The target is a plastocyanin-like domain-containing protein from Alphaproteobacteria: MVAANAVDLSLETSLSAAKPLGLRDADITIPLRLGGDMNQYVWSLNGSTWPNPDVLMIKAGQRVVIDMTNHSMMSHPMHLHGHAFQVVAINGQTLNGAVRDTVLVPPMGGVRIAFDADNQGRWALHCHNLFHMMSGMMTEVRYAGVV

The starting design is a 94-residue minibinder: GPFSVSDFSYLYTLDELKADREEFYEEARLIRSSKGNEYMFKLIDKVLSEIIRYMDSEDADAKEVMRLLVRHYLAIKTGDEEELERIIRYLRSQ

Predicted starting complex, target first:
Amino acid sequence: MVAANAVDLSLETSLSAAKPLGLRDADITIPLRLGGDMNQYVWSLNGSTWPNPDVLMIKAGQRVVIDMTNHSMMSHPMHLHGHAFQVVAINGQTLNGAVRDTVLVPPMGGVRIAFDADNQGRWALHCHNLFHMMSGMMTEVRYAGVV
Amino acid sequence: GPFSVSDFSYLYTLDELKADREEFYEEARLIRSSKGNEYMFKLIDKVLSEIIRYMDSEDADAKEVMRLLVRHYLAIKTGDEEELERIIRYLRSQ
Repeated sequence: MVAANAVDLSLETSLSAAKPLGLRDADITIPLRLGGDMNQYVWSLNGSTWPNPDVLMIKAGQRVVIDMTNHSMMSHPMHLHGHAFQVVAINGQTLNGAVRDTVLVPPMGGVRIAFDADNQGRWALHCHNLFHMMSGMMTEVRYAGVV
Repeated sequence: GPFSVSDFSYLYTLDELKADREEFYEEARLIRSSKGNEYMFKLIDKVLSEIIRYMDSEDADAKEVMRLLVRHYLAIKTGDEEELERIIRYLRSQ
């Protein structure tokens, strides 16, 4: 089933995409509080649930930091569309982390991600656990001037 | 309800959905733990197993897998036993 050469090339492409962002101060730091519980099975971002999210507004050209804090008892793999981001802190420890599009935020933990606002649009940011997303854990990253 | 299948159908690739199969089982069991009866619980697992089987087939389409998972989720949330049975019949007719 699996072709060894094709697998090797996919791995090389993945490694290439992991290069860090250049050093740059954040133009904006946006808090994103991951919330919810098992009893209601409702999962929220900044106290809101899709389809009525707390939309994250950014501007083209910004270095954006999203400061995710998980106030729930479940891990949440958070996925951003349209951009690759660098993990720049875990539980308050600054690091020059991997560039990726998804990061796990453990229960009661925190993760900071950074990316450059270089792709005009309206982009989903959501828990990649399908049931958490469908239970409200989705928001939008929206560039100013985009409708 | 508030979620349309078409709203979510483009958010996942087939490879991403396949990677999450154990998560689907775990979460479905968590959602149902305070609701329903033994038949309903078995049906929830059976429906998910049939969706996974389709997802692993050569004919699998990510949008269709998403649609089926959304239907499954909504049926669990609302206790809709008949919808769970409809999903199985649909999958077996394909």

The site centers on a short, mostly hydrophobic target helix running from Leu130 to Ser135. Around it lie His126, His128, Asn129 and Met138, with Trp50 and Pro51 in one nearby patch and Met38 and Tyr41 in another. The binder meets this surface with its N-terminal segment and its second and fourth helices.

All structures here are computed models, and every binding outcome is a prediction drawn from them. Each candidate is compared with its parent, the best design up to that point.

## L69F

The binder's Leu69, in helix 4, rests against the target's Leu130. Does L69F reduce the predicted affinity?

No, it raises it. Phe69 still meets Leu130 and also reaches the target's Phe131 and Met134, so the larger ring probably covers the hydrophobic helix more fully. Nearby, the binder's Val70 loses Met134, and its Tyr73 trades packing on Phe131 for Ser135. This candidate becomes the parent.

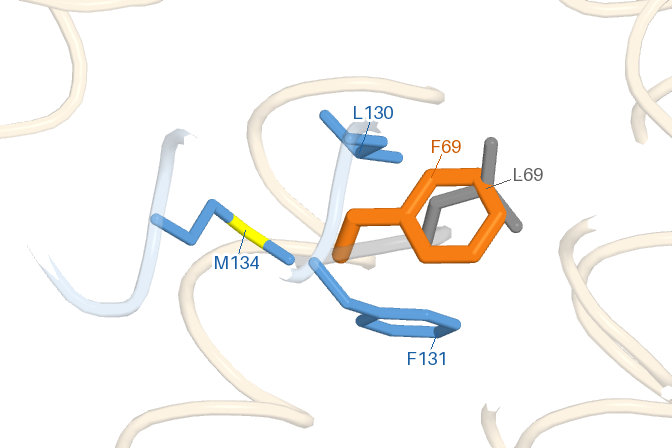
L69F beside the target's Leu130, Phe131 and Met134, with the old side chain gray, the new one orange and target residues blue. Throughout, dashed lines are the polar contacts of just the one model drawn; only those that persist from model to model count as bonds in the text.

## F8R+K77A

The binder's Phe8 nestles against the target's Trp50, Met133, Met134 and Met138, while its Lys77 only brushes Gln40, Tyr41 and Val42. Does F8R+K77A retain less predicted affinity than the parent?

Yes, far less, and the model finds no reliable placement for it. A charged arginine among methionines and a tryptophan is the likelier culprit, though neither substitution is tried alone.

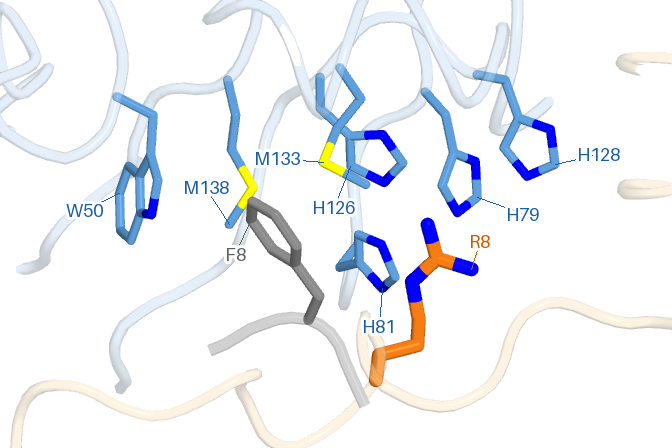
F8R with the target's Trp50, Met133, Met138 and nearby histidines.

## L17D+F24N

In binder helix 2, Leu17 grazes the target's Leu130, and Phe24 lies against Leu130 and Phe131. Is L17D+F24N predicted to bind better, worse or about the same?

Far worse. The binder settles in a different orientation, with Asn24 against the target's Trp123 and Asp17 making no consistent contact. Two polar replacements plausibly spoil the greasy face that covers Leu130, but their separate effects are unknown.

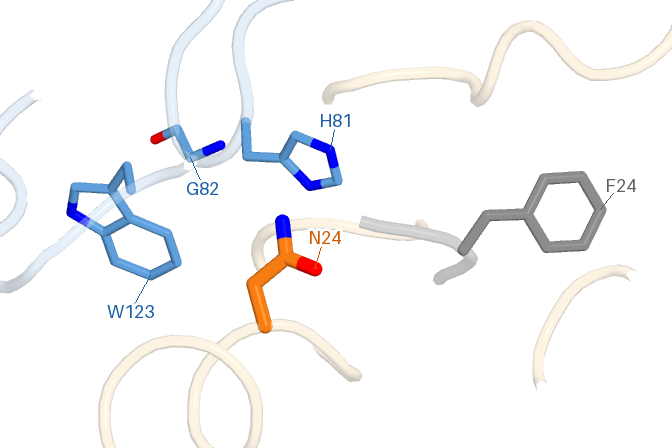
F24N with the target's His81, Gly82 and Trp123.

## D7E

Asp7, in the binder's first helix, makes only glancing contact with the target's Trp50 and Met138. Does D7E lower the computed affinity?

Yes, it lowers it. Glu7 merely brushes Trp50, and the neighboring Phe8 loses its contact with the target's Met134. The longer acid may nudge the helix, but such small contact changes explain little.

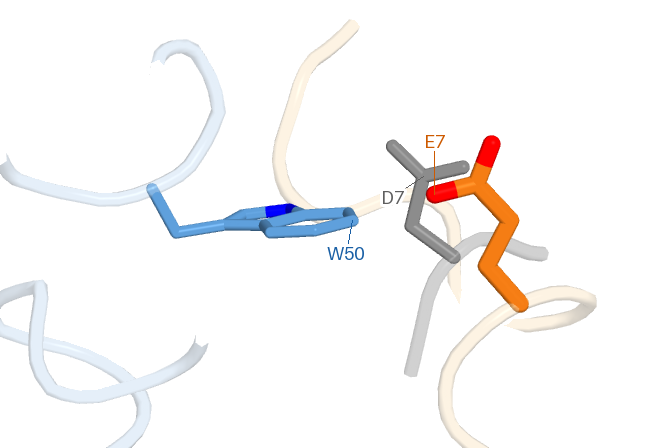
D7E next to the target's Trp50.

## L11F+E27L

The binder's Leu11 tucks against the target's His81, Met133 and Met138. Its Glu27 hydrogen-bonds to Tyr41, Asn129 and His132 and leans on Phe131. Is L11F+E27L expected to hold less affinity than the parent?

Yes, much less, with no dependable model of the complex. A leucine side chain cannot make the glutamate's hydrogen bonds, and phenylalanine may be too bulky at position 11. Either change could be responsible.

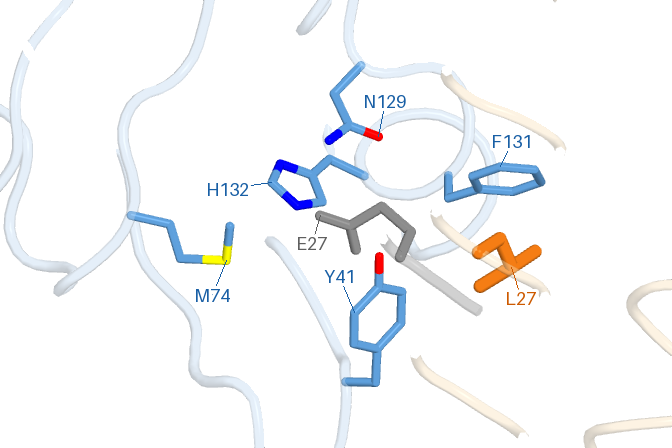
E27L among the target's Tyr41, Asn129, Phe131 and His132.

## E27Y+Y73K

This candidate also replaces the binder's hydrogen-bonding Glu27, along with Tyr73, which lies on the target's Met134 and Ser135. How does E27Y+Y73K compare in predicted binding: better, worse or equivalent?

Much worse, and its position on the target is uncertain. Tyrosine can hydrogen-bond, but it differs from glutamate in shape and charge, while lysine swaps an aromatic surface for a flexible, charged chain. The pair leaves open which matters more.

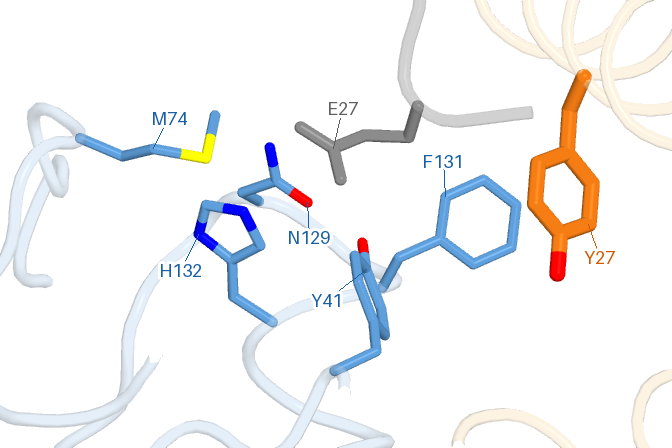
E27Y near the target's Tyr41, Asn129, Phe131 and His132.

## G1V

Gly1, at the binder's very tip, just reaches the target's Pro51. Does G1V weaken the modeled binding?

Yes, it weakens it. Val1 only skims Trp50 and Pro51. Elsewhere the binder's Leu11 picks up the target's His126, while Glu27 loses its hydrogen bond to Asn129. These scattered changes offer no clear explanation.

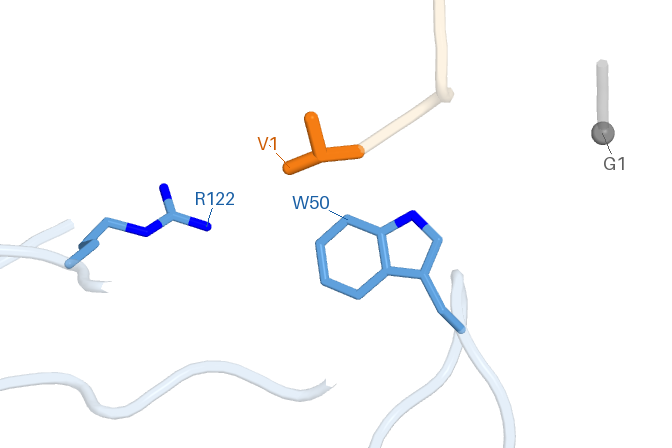
G1V with the target's Trp50 and Arg122.

## D20Q+F24L

The binder's Asp20 scarcely contacts the target's His128. One helical turn along, Phe24 covers Leu130 and Phe131. Does D20Q+F24L keep less predicted affinity than the parent?

No, it holds far more. Gln20 hydrogen-bonds to the target backbone at His128 and Leu130, and Leu24 keeps both hydrophobic partners. The binder's Tyr12 adds a backbone hydrogen bond to Cys127 and its Leu17 settles onto Leu130, although the Glu27 bond to Asn129 and the Phe8 contact with Met134 disappear.

Glutamine is longer than aspartate and can donate hydrogen bonds as well as accept them, while the smaller leucine may let the helix sit closer. The credit belongs to the pair, which joins L69F in the new parent.

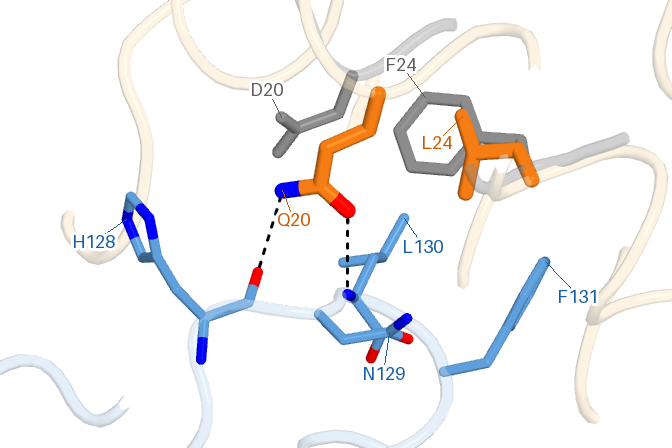
D20Q+F24L beside the target's His128, Asn129, Leu130 and Phe131.

## D7L+Y12F

In this parent, Asp7 has no regular partner on the target. The binder's Tyr12 sits against the target's His126, His128, Leu130 and Met133, hydrogen-bonding to the backbone of Cys127 and His128. Is D7L+Y12F a better, worse or equivalent binder in the models?

A worse one. Leu7 gains contact with Trp50 and Met138, but the binder's Phe8 loses Trp50 and its Leu30 loses Tyr41. Phe12 keeps the ring contacts without the hydrogen bonds, a loss the new leucine apparently fails to offset.

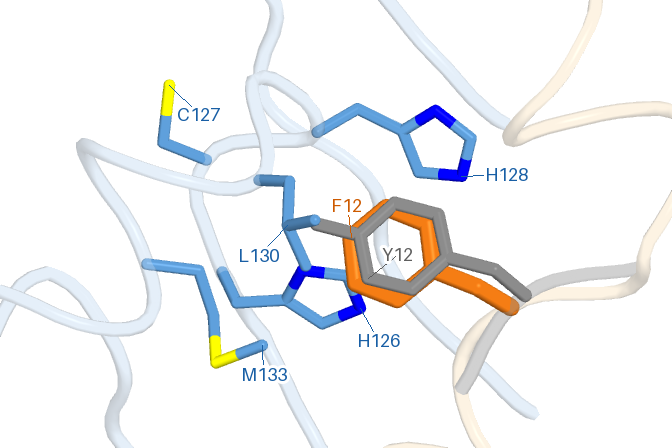
Y12F with the target's His126, Cys127, His128, Leu130 and Met133.

## E22P

Glu22 sits within binder helix 2 and makes no lasting contact with the target. Does E22P reduce the expected affinity?

Yes, sharply, and no convincing complex emerges. Proline lacks the backbone NH that a helix needs for its hydrogen bonding. It probably distorts the helix that presents Gln20, Leu24 and Glu27, which would explain how a residue outside the interface can matter so much.

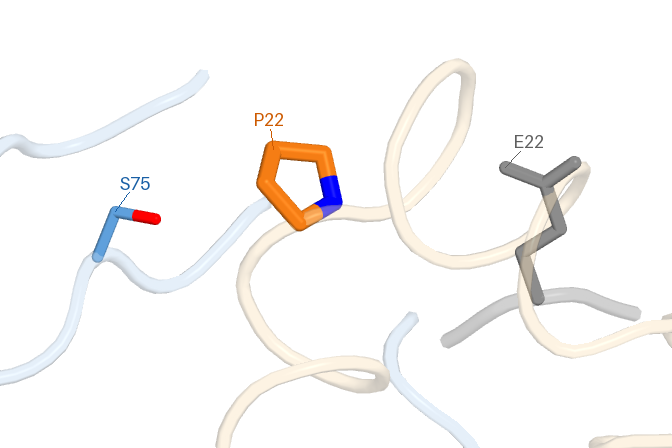
E22P with the target's Ser75.

## Y73L

The binder's Tyr73 now spans the target's Phe131, Met134 and Ser135 and hydrogen-bonds to that serine. Does Y73L retain less computed affinity than the parent?

Yes, far less, and the model cannot place it with confidence. Leucine is hydrophobic but lacks tyrosine's reach, flat ring and hydroxyl. Together with the earlier lysine candidate, this suggests that the position needs some or all of those features.

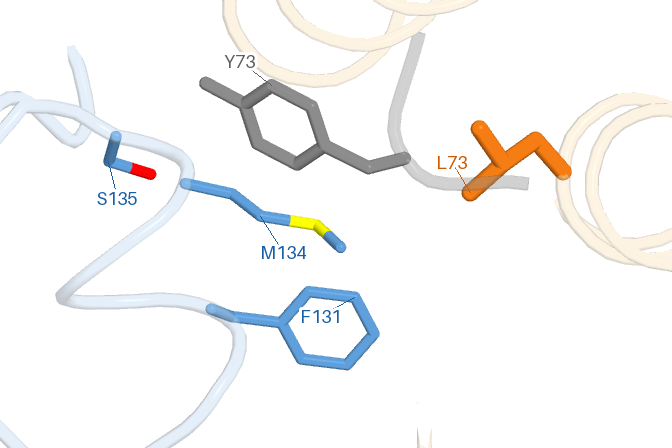
Y73L beside the target's Phe131, Met134 and Ser135.

## Y12F

On its own, Y12F removes just the hydroxyl from the binder's Tyr12, which bonds to the target backbone at Cys127 and His128. Is predicted binding better, worse or unchanged?

Worse. The ring still meets His126, His128, Leu130 and Met133, but the hydrogen bonds vanish, and the binder's Leu30 again loses the target's Tyr41. The hydroxyl most likely earns its place by satisfying backbone groups that the ring shields from water.

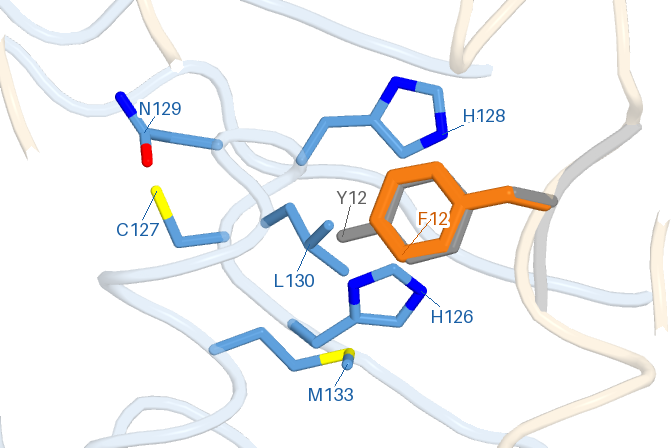
Y12F alongside the target's His126 through Leu130 and Met133.

## Y12F+V70L

Here the same substitution at the hydrogen-bonding Tyr12 comes with a change to the binder's Val70, which rests on the target's Met134. Does Y12F+V70L lower the predicted affinity?

Yes, it does. Phe12 again packs without hydrogen bonding, and Leu70, despite its size, only grazes Met134. The binder's Phe8 regains Met134, but Tyr73 loses its bond to Ser135 and Leu30 loses Tyr41. Since Y12F alone is already a setback, V70L's own effect is unclear.

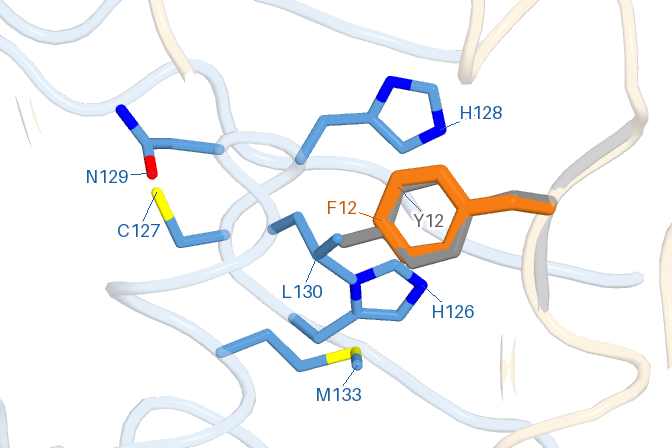
Y12F near the target's His126, Cys127, His128, Leu130 and Met133.

## E22P+Y73L

This pair changes the binder's Glu22, which lacks a steady target partner, and Tyr73, which lies across the target's Phe131, Met134 and Ser135. Is E22P+Y73L expected to keep less affinity than the parent?

Yes, much less, again without a trustworthy placement. Each substitution is very costly alone, and nothing suggests that a distorted helix 2 and a lost tyrosine on helix 4 would compensate for each other.

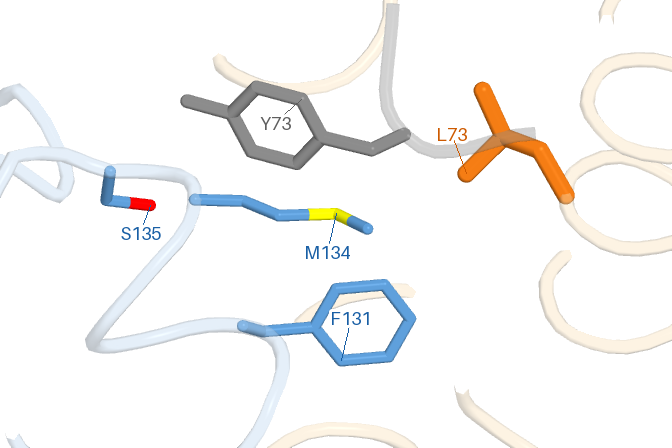
Y73L with the target's Phe131, Met134 and Ser135.

## F3E

Phe3, in the binder's N-terminal loop, leans on the target's Trp50. Does F3E model as a better, worse or equivalent binder?

A worse binder. Glu3 finds no consistent partner, and the binder's Leu30 loses the target's Tyr41. The likely cost is giving up an aromatic contact for a carboxylate that prefers water.

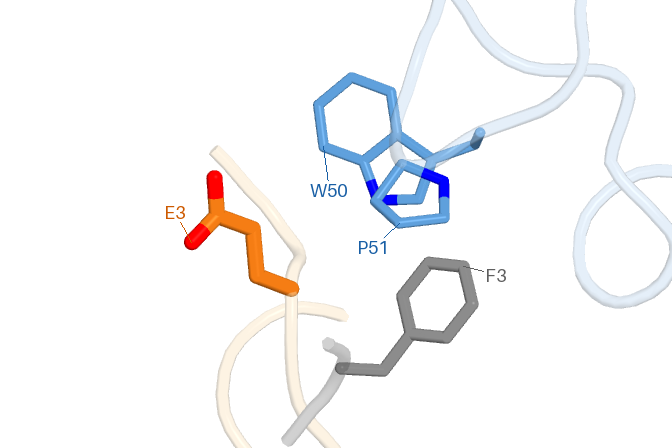
F3E beside the target's Trp50 and Pro51.

## Y12N

The binder's Tyr12 combines ring packing on the target's His126, His128, Leu130 and Met133 with hydrogen bonds to its backbone. Does Y12N reduce the predicted affinity?

Yes, greatly, and the model no longer settles on a credible complex. Asparagine can hydrogen-bond but is probably too short to reach the same partners or fill the space. Phenylalanine's milder penalty suggests that the ring provides the foundation and the hydroxyl adds to it.

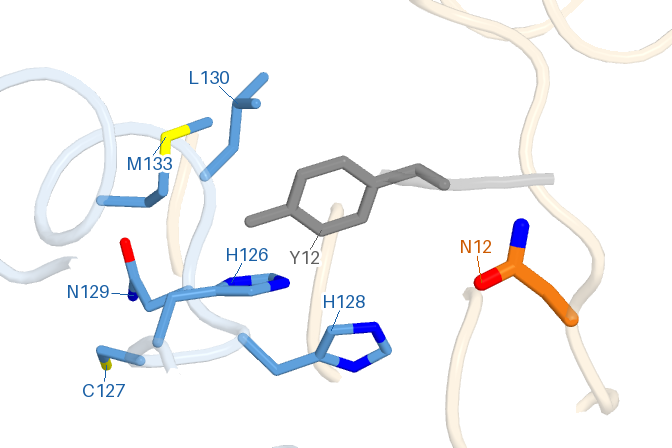
Y12N among the target's His126 through Leu130 and Met133.

## What this target wants

The best design carries D20Q+F24L+L69F. It has a confidently modeled interface and is predicted to bind far better than the starting design.

Its sequence is: GPFSVSDFSYLYTLDELKAQREELYEEARLIRSSKGNEYMFKLIDKVLSEIIRYMDSEDADAKEVMRLFVRHYLAIKTGDEEELERIIRYLRSQ

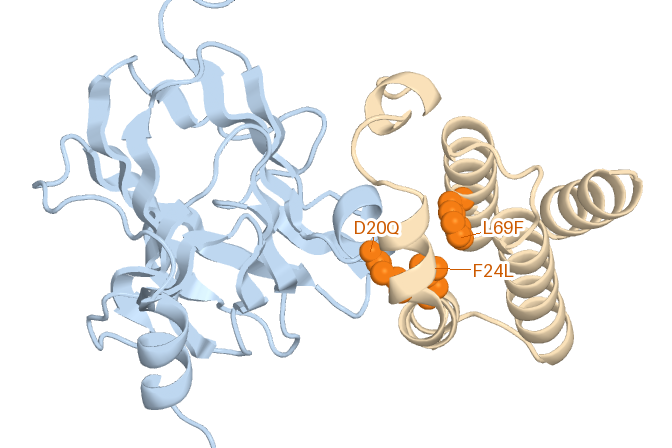
The whole final complex, with the target pale blue, the binder pale orange and the side chains changed from the start as orange spheres.

The predictions favor hydrophobic cover for the target's Leu130, Phe131 and Met134, supplied by binder residues including Leu17, Leu24, Ile31, Met66, Phe69 and Val70. Phenylalanine does better than leucine at 69, even though it ends up packing only on Leu130. Leucine works at 24 when paired with Gln20. On the Trp50 and Met133 side, the favored design keeps Phe3, Phe8 and Leu11, though only Phe3 is tested alone.

The models also favor well-placed polar groups around that patch. Binder positions 12 and 73 prefer tyrosine, which both packs and hydrogen-bonds, to the target backbone at Cys127 and His128 and to Ser135 respectively. Gln20 reaches the backbone at His128 and Leu130. Glu27 bonds to Tyr41 and His132 and looks worth keeping, although it is only ever replaced in pairs.

The predictions argue against charged or small polar side chains at the hydrophobic contacts, trimming either tyrosine, and proline within helix 2. Extra bulk at the edge, as in G1V and D7E, also lowers predicted affinity.